Client: The target is ribosomal silencing factor RsfS: MTATQHARDILQIAAAAADARSGTDIVALDVSGPLPLTDAFLLVSGRVERTVIAIASEVEDRLNEAGIRTLRREGKSEGRWVLLDFGDLVVHVFHEEDRMYYGLERLWKDCPVLPVAVPEHAE

The starting nanobody is: QLQLVESGGGLVQAGGSLRLSCTASGSVTQMGWFRQGPGKEREFVASIYWDNGSTYYVDSVKGRFTISRDNAKNTLYLQMNSLKSEDTAVYYCAAEELRGPIWTSHWGKGTRVTVSS

Predicted structure:
Amino acid sequence: MTATQHARDILQIAAAAADARSGTDIVALDVSGPLPLTDAFLLVSGRVERTVIAIASEVEDRLNEAGIRTLRREGKSEGRWVLLDFGDLVVHVFHEEDRMYYGLERLWKDCPVLPVAVPEHAE
Amino acid sequence: QLQLVESGGGLVQAGGSLRLSCTASGSVTQMGWFRQGPGKEREFVASIYWDNGSTYYVDSVKGRFTISRDNAKNTLYLQMNSLKSEDTAVYYCAAEELRGPIWTSHWGKGTRVTVSS
């Protein structure tokens, strides 16, 4: 559920971490309508595999420091798509080519966009 | 296509117990139970993360219902104790499956639980 201050704090920490490692196209979606057991996605793109891995590591480190445990992790060694599942939030970090290929925002187009505050320019 | 098969529903007297089962035909990330009572909307009951076993419950069933799983049999359970008439509902098994970065959801057909006073 993304209505609580706790859920918004988790999203903001993750988005800021992603932005700090040159994450782009940072979008948060409330997927609790169509998914019975998952509340929110954060989608982030990285330009190259090395950046994807760095984004994922930073997100995980910052959330773990805030007491948010990683429950499930996939895909980190290849840098094409990394999944980090924190329970309340699932973070997807894509290589930008894979982000375009999968087009997850179109798949979830009817889901509310959740606000995240990151600098839009220069990055 | 992932298949979910529920069983274990039936008629039981108030205060009684019943155990529901749901077997999945393939890999799942998280499974849970929902229910829909007469004239009501479907509501969340309980869920469990498949790999680490973390559980979540709606407040109205805490202390009375226990969700569990058997990874070897790929089967989800709901032990329902101290049943009340308001627990009468069709109970649905739900699962989420990750195929690459694509998340999909799956539902069983439901199993009816009737609690008589």

Consultant: All the structures and outcomes here are computed predictions, not measurements.

Client: Numbering each chain sequentially, would glutamate in place of the binder's Asp51, which only grazes target Arg72, be a gain or a loss for binding?

Consultant: Neither, by prediction, so the starting design remains our reference. Glu51 makes no steady target contact, which suggests the longer acid adds little.

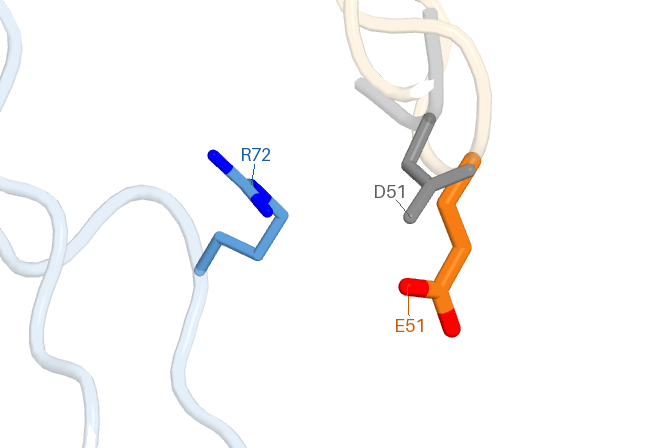
Glutamate (orange) in place of Asp51 (gray), with target Arg72 (blue). Each close-up shows one of several predicted models, with close polar atoms joined by dashes; the description keeps to bonds found in a majority of the models.

Client: Gln30 rests on target Leu37 and hydrogen-bonds to its backbone. Is binding better with methionine in its place, or not?

Consultant: It's predicted to be worse. Methionine still touches Leu37 but loses the hydrogen bond, a likely cause, although contacts also shift along the binder's third loop, CDR3.

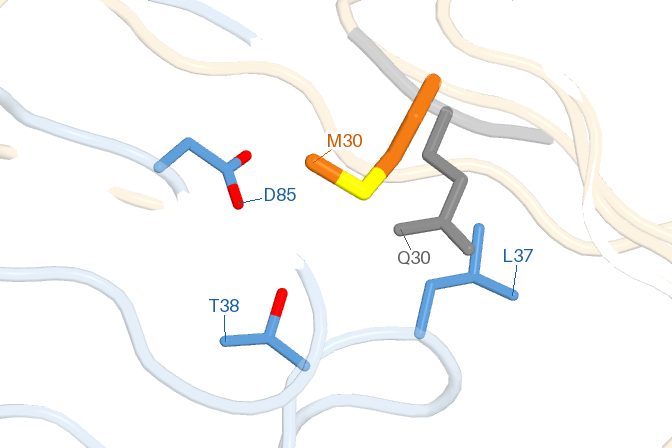
Methionine in place of Gln30, with target Leu37, Thr38 and Asp85.

Client: Is binding diminished with glycine in place of Ala94, which sits against target Pro36?

Consultant: Yes, predicted binding is diminished. Glycine loses Pro36 and only brushes target Leu37. Removing the methyl group probably leaves a gap at the base of CDR3.

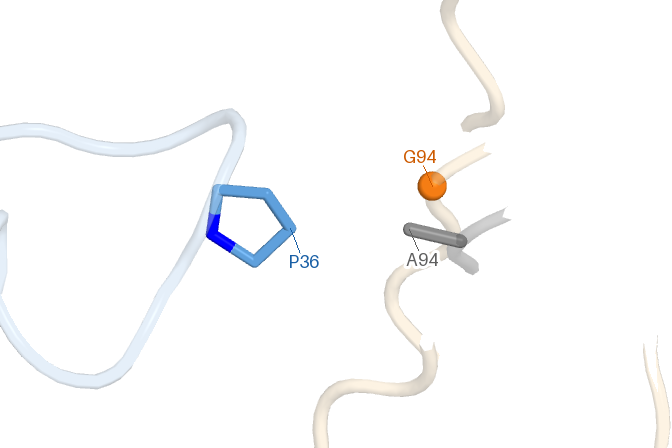
Glycine in place of Ala94, with target Pro36.

Client: Thr29, in the first binding loop, touches target Arg72. Would tyrosine in its place compromise the hold?

Consultant: Unlikely; the hold is predicted to tighten, and this becomes the reference. Tyr29 keeps Arg72, reaches target Leu83 and hydrogen-bonds to target Asp85. That longer reach across the strands seems to outweigh binder Leu98 easing away from target Trp81 and Leu83.

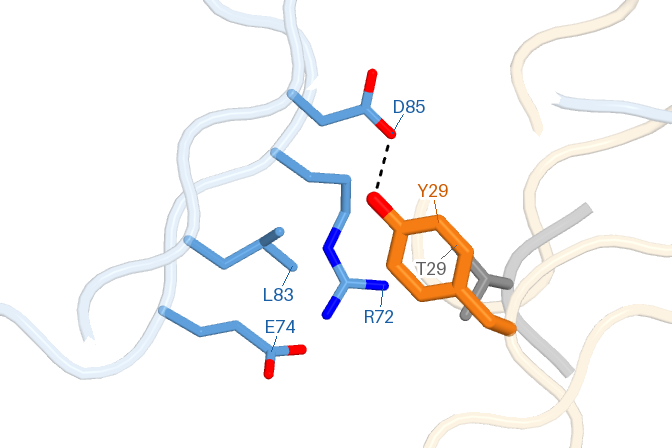
Tyrosine in place of Thr29, with target Arg72, Leu83 and Asp85.

Client: With histidine in place of that Tyr29, does the binder hold on more tightly?

Consultant: Seemingly not; its predicted grip is similar, and tyrosine stays. Histidine gives up target Leu83 but lies against Arg72 and hydrogen-bonds to both it and Asp85. A ring that can donate a hydrogen bond to Asp85 may be what counts.

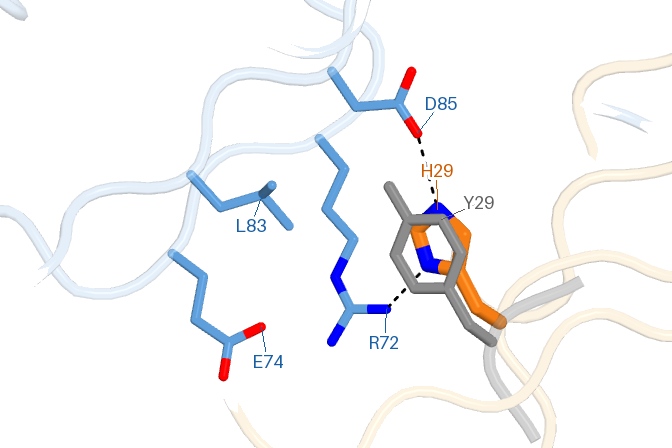
Histidine in place of Tyr29, with target Arg72, Leu83 and Asp85.

Client: Gly100 in CDR3 just skims target Trp81. Would proline in its place be a gain or a loss?

Consultant: A large predicted loss. Proline does settle against Trp81, and binder Pro101 gains target Leu104, but binder Ile102 and Trp103 lose target Tyr102 and Thr38, respectively. The loop may need a backbone shape that glycine adopts most easily.

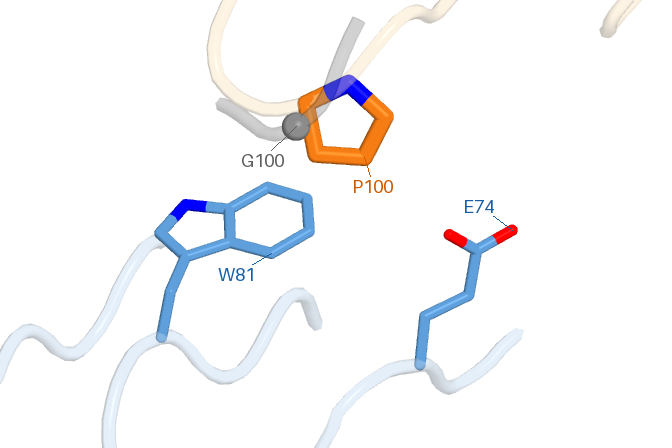
Proline in place of Gly100, with target Glu74 and Trp81.

Client: Is binding better with tryptophan in place of Gly32, a framework residue in faint contact with target Leu37?

Consultant: No, it's predicted to be far worse. The variant has no reliable placement on the target, so there are no new contacts to read. Perhaps so large a ring simply has no room.

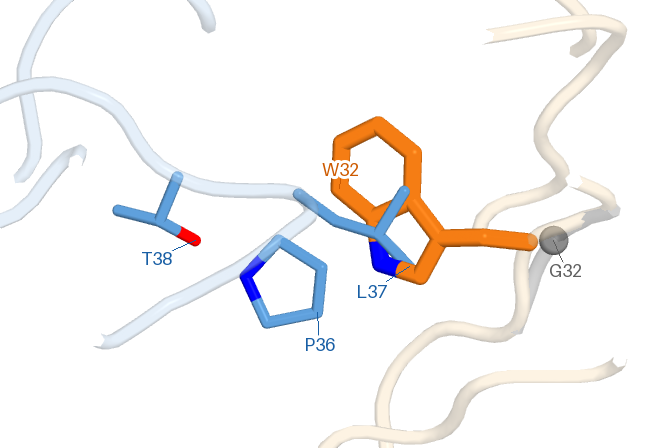
Tryptophan in place of Gly32, laid onto the reference's pose, with target Pro36, Leu37 and Thr38.

Client: Glu96 lies along target Leu35, Pro36 and Leu37, hydrogen-bonding to Thr38 and the backbone of Leu37 and Thr38. Does alanine in its place diminish binding?

Consultant: No, modelled binding is about the same, and the reference keeps glutamate. Alanine only grazes Leu37, and binder Phe44, Ala94 and Ile102 lose contacts too. The contacts don't explain why this costs so little.

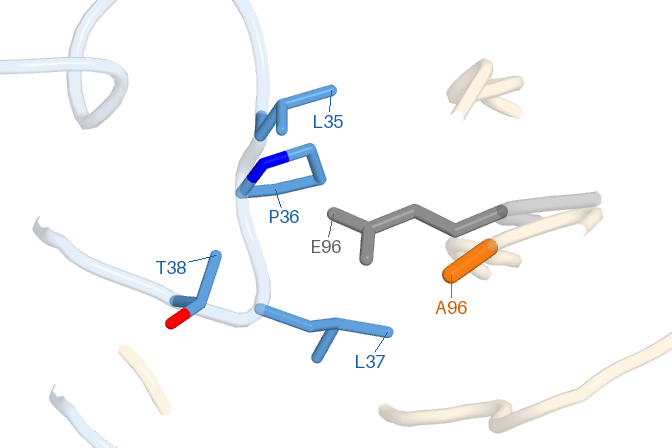
Alanine in place of Glu96, with target Leu35 through Thr38.

Client: Would isoleucine in place of Gly100, at the edge of target Trp81, compromise the hold?

Consultant: Yes, severely, according to the prediction, and no dependable bound arrangement emerges. With proline also faring badly, this points to a need for glycine's small size or backbone freedom.

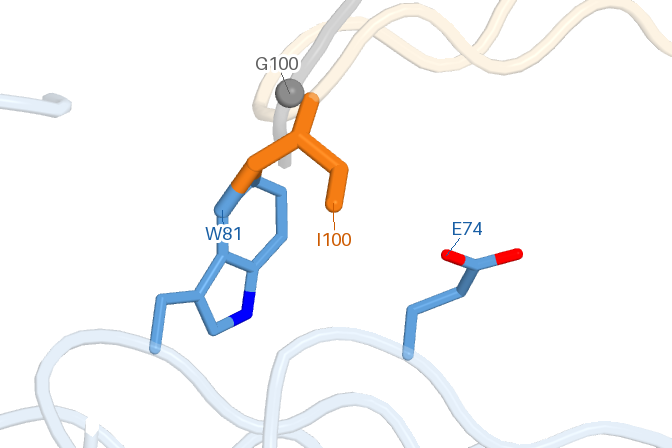
Isoleucine in place of Gly100, with target Glu74 and Trp81.

Client: This round puts glycine in place of Leu98, aspartate in place of Gly100 and valine in place of Ile102. Leu98 brushes target Glu74, Trp81 and Leu83, Gly100 skims Trp81, and Ile102 meets target Tyr102 and Leu107. Is the grip tighter?

Consultant: Seemingly not; the predicted grip loosens greatly, leaving the binder's position uncertain. Losing Gly100 is a plausible cause, but the swaps can't be separated.

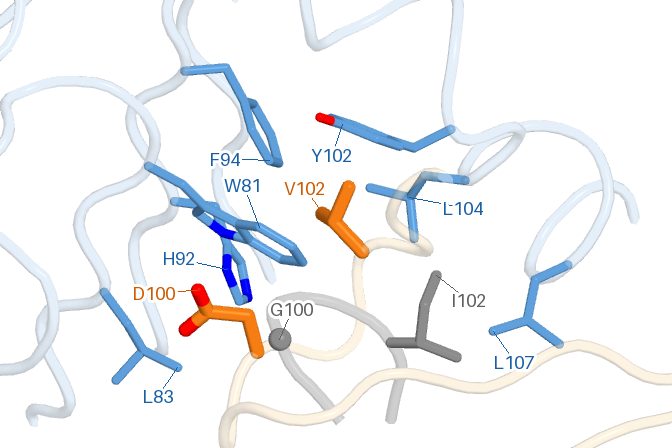
Valine in place of Ile102 and aspartate in place of Gly100, with target Trp81, Tyr102 and Leu107.

Client: Trp103 fills a largely hydrophobic patch of target Leu35, Thr38, Phe41, Leu83, Val90, His92 and Trp108. Would methionine in its place be a gain or a loss?

Consultant: A predicted gain, so Met103 joins Tyr29 in the reference. Methionine keeps only Leu35, while binder Leu98 regains target Leu83. The contacts hardly explain the gain, though a slimmer, flexible side chain might let the loop sit with less strain.

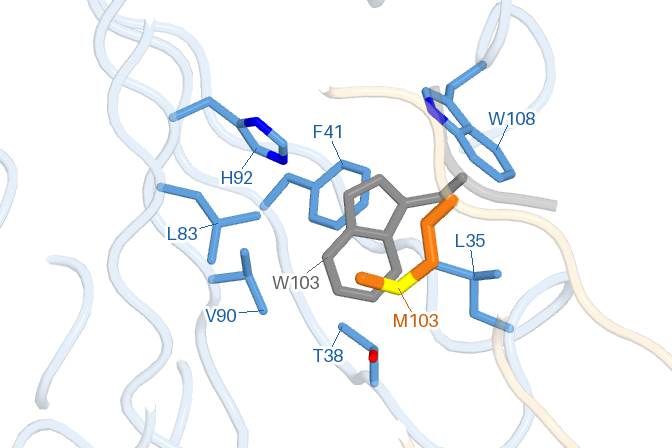
Methionine in place of Trp103, with target Leu35, Phe41, Leu83 and His92.

Client: Now take serine in place of Asp51, leucine in place of Glu96 and leucine in place of Met103. Asp51 currently forms a salt bridge with target Arg72, Glu96 hydrogen-bonds to target Leu37 and Thr38, and Met103 touches target Leu35. Is binding better, or not?

Consultant: It's computed to be worse. Ser51 hydrogen-bonds to Arg72, Leu96 lines target Leu35 through Leu37, Leu103 moves to target Phe41, and binder Leu98 gains target Glu74. The lost charge pair may matter, but no swap is isolated.

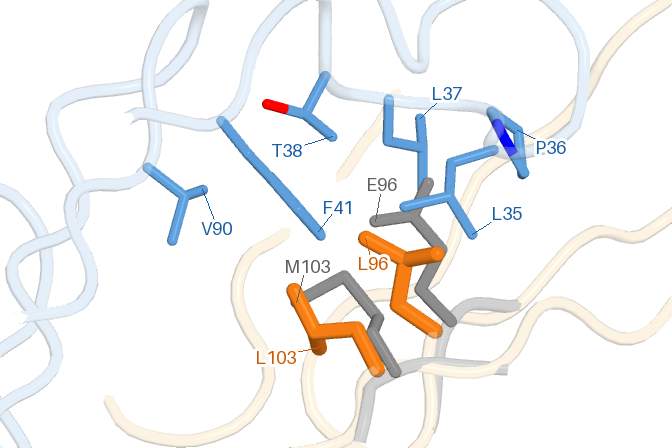
Leucine in place of both Glu96 and Met103, with target Leu35, Pro36, Leu37 and Phe41.

Client: Is binding diminished with alanine in place of Glu96, leucine in place of Met103 and aspartate in place of Ser105? The first two start from those same contacts, while Ser105 touches target Pro36 and hydrogen-bonds to target Pro34's backbone.

Consultant: Yes, greatly diminished in the prediction, with no trustworthy pose. Aspartate would be a poor partner for a backbone carbonyl, but Leu103 appears in both this setback and the previous one, so the cause stays open.

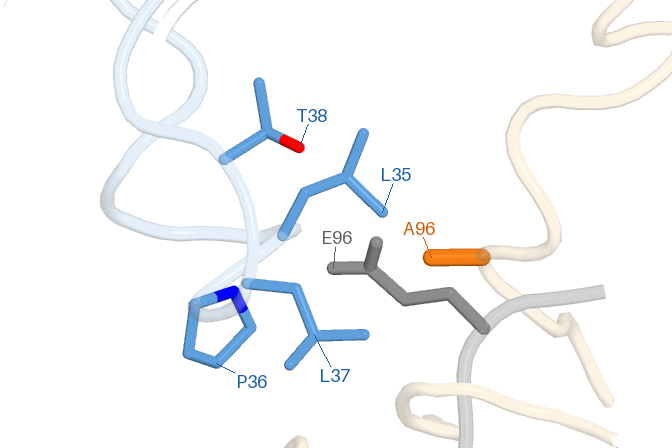
Alanine in place of Glu96, with target Leu35 through Thr38.

Client: Ser47, just before the second binding loop, lightly touches target Leu37. Would leucine in its place compromise the hold?

Consultant: Yes, a weaker hold is expected. Yet Leu47 presses on Leu37, and new hydrogen bonds link the binder's Tyr29 backbone to target Arg72 and its Gln30 to target Thr38. These added contacts leave the loss unexplained.

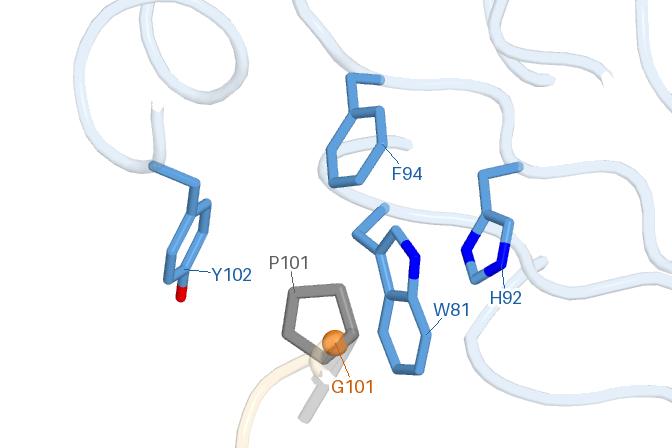
Glycine in place of Pro101, with target Trp81, His92, Phe94 and Tyr102.

Client: Stepping back to the round that precedes that swap, Pro101 nestles among target Trp81, Phe94 and Tyr102. Does the variant with glycine in its place hold on more tightly?

Consultant: Seemingly not; its predicted grip loosens sharply. Glycine merely brushes target Trp81 and His92, although binder Ser105 gains target Leu35. Proline probably both fills this aromatic cradle and stiffens the loop. Neither this swap nor Leu47 is kept.

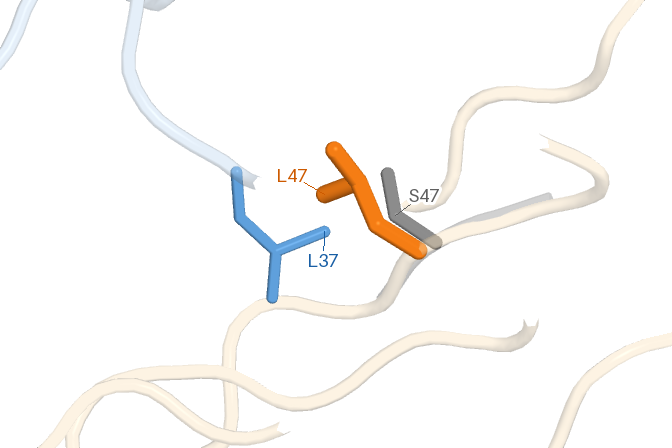
Leucine in place of Ser47, with target Leu37.

Client: Would glycine in place of Glu96, with its hydrogen bonds to target Leu37 and Thr38, be a gain or a loss?

Consultant: A large predicted loss, with no reliable placement on the target. Alanine is tolerated in the earlier reference carrying Trp103, so the trouble may be excess backbone flexibility more than the missing hydrogen bonds.

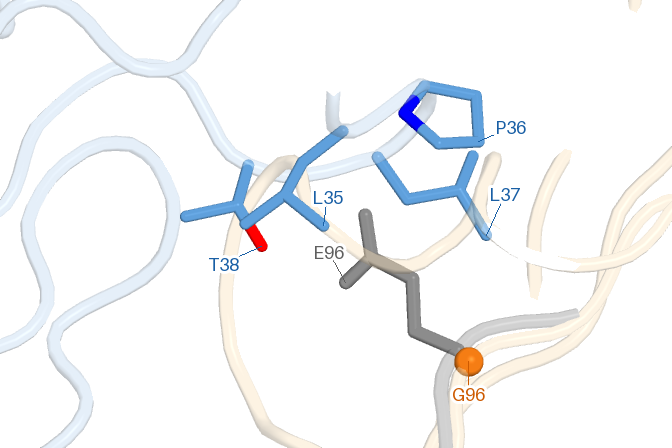
Glycine in place of Glu96, laid onto the reference's pose, with target Leu35 through Thr38.

Client: Consider arginine in place of Gln30, valine in place of Ala94 and leucine in place of Glu96. Gln30 now just rests on target Leu37, Ala94 grazes target Pro36 and Leu37, and Glu96 touches both and makes its hydrogen bonds. Is binding better, or not?

Consultant: Better, the prediction says, and this becomes the reference. Arg30 hydrogen-bonds to Leu37's backbone, while Val94 and Leu96 both lie against Pro36 and Leu37. Binder Tyr49 and Met103 also gain target Arg72 and Phe41, respectively. Hydrophobic cover plus a backbone hydrogen bond plausibly suits this target loop, though no single swap can take the credit.

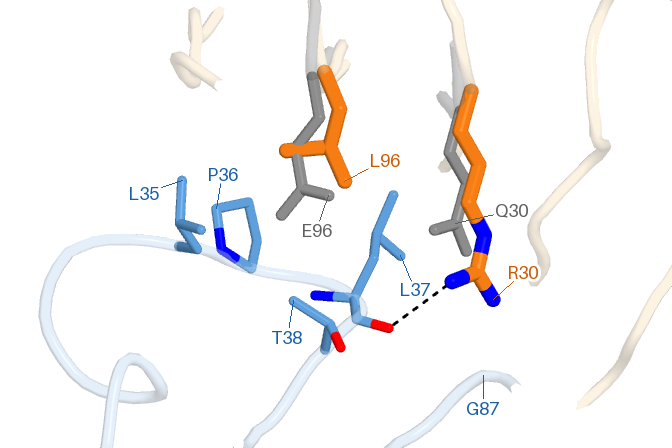
Leucine in place of Glu96 and arginine in place of Gln30, with target Pro36, Leu37 and Thr38.

Client: Which design is best overall?

Consultant: That one, carrying Tyr29, Arg30, Val94, Leu96 and Met103. It is predicted to bind far better than the start, with a confidently modelled interface: QLQLVESGGGLVQAGGSLRLSCTASGSVYRMGWFRQGPGKEREFVASIYWDNGSTYYVDSVKGRFTISRDNAKNTLYLQMNSLKSEDTAVYYCVALELRGPIMTSHWGKGTRVTVSS

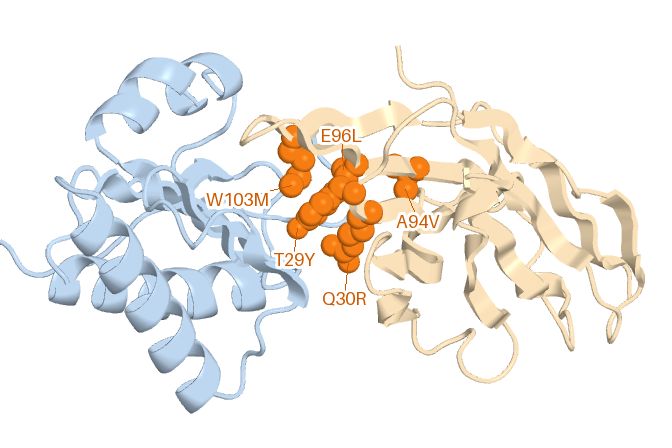
The final complex, with the target pale blue, the binder pale orange and side chains that differ from the start as orange spheres.

Client: What does this target want from a binder?

Consultant: The predictions favor surrounding the target's Pro36 and Leu37 with hydrophobic side chains, here Phe34, Phe44, Val94, Leu96 and Trp107, while donors at binder positions 30 and 105 meet that loop's backbone. The target's Arg72 and Asp85 suit polar partners: a hydrogen-bonding ring at 29, supported by binder Tyr49 and Asp51. In CDR3, the predictions favor glycine at 100, proline at 101 against the target's aromatic rings, and methionine over tryptophan at 103.

They argue against bulk at binder positions 32 and 47, methionine at 30, and glycine at 94, 96 or 101. Adding contacts alone is no assurance of better predicted binding.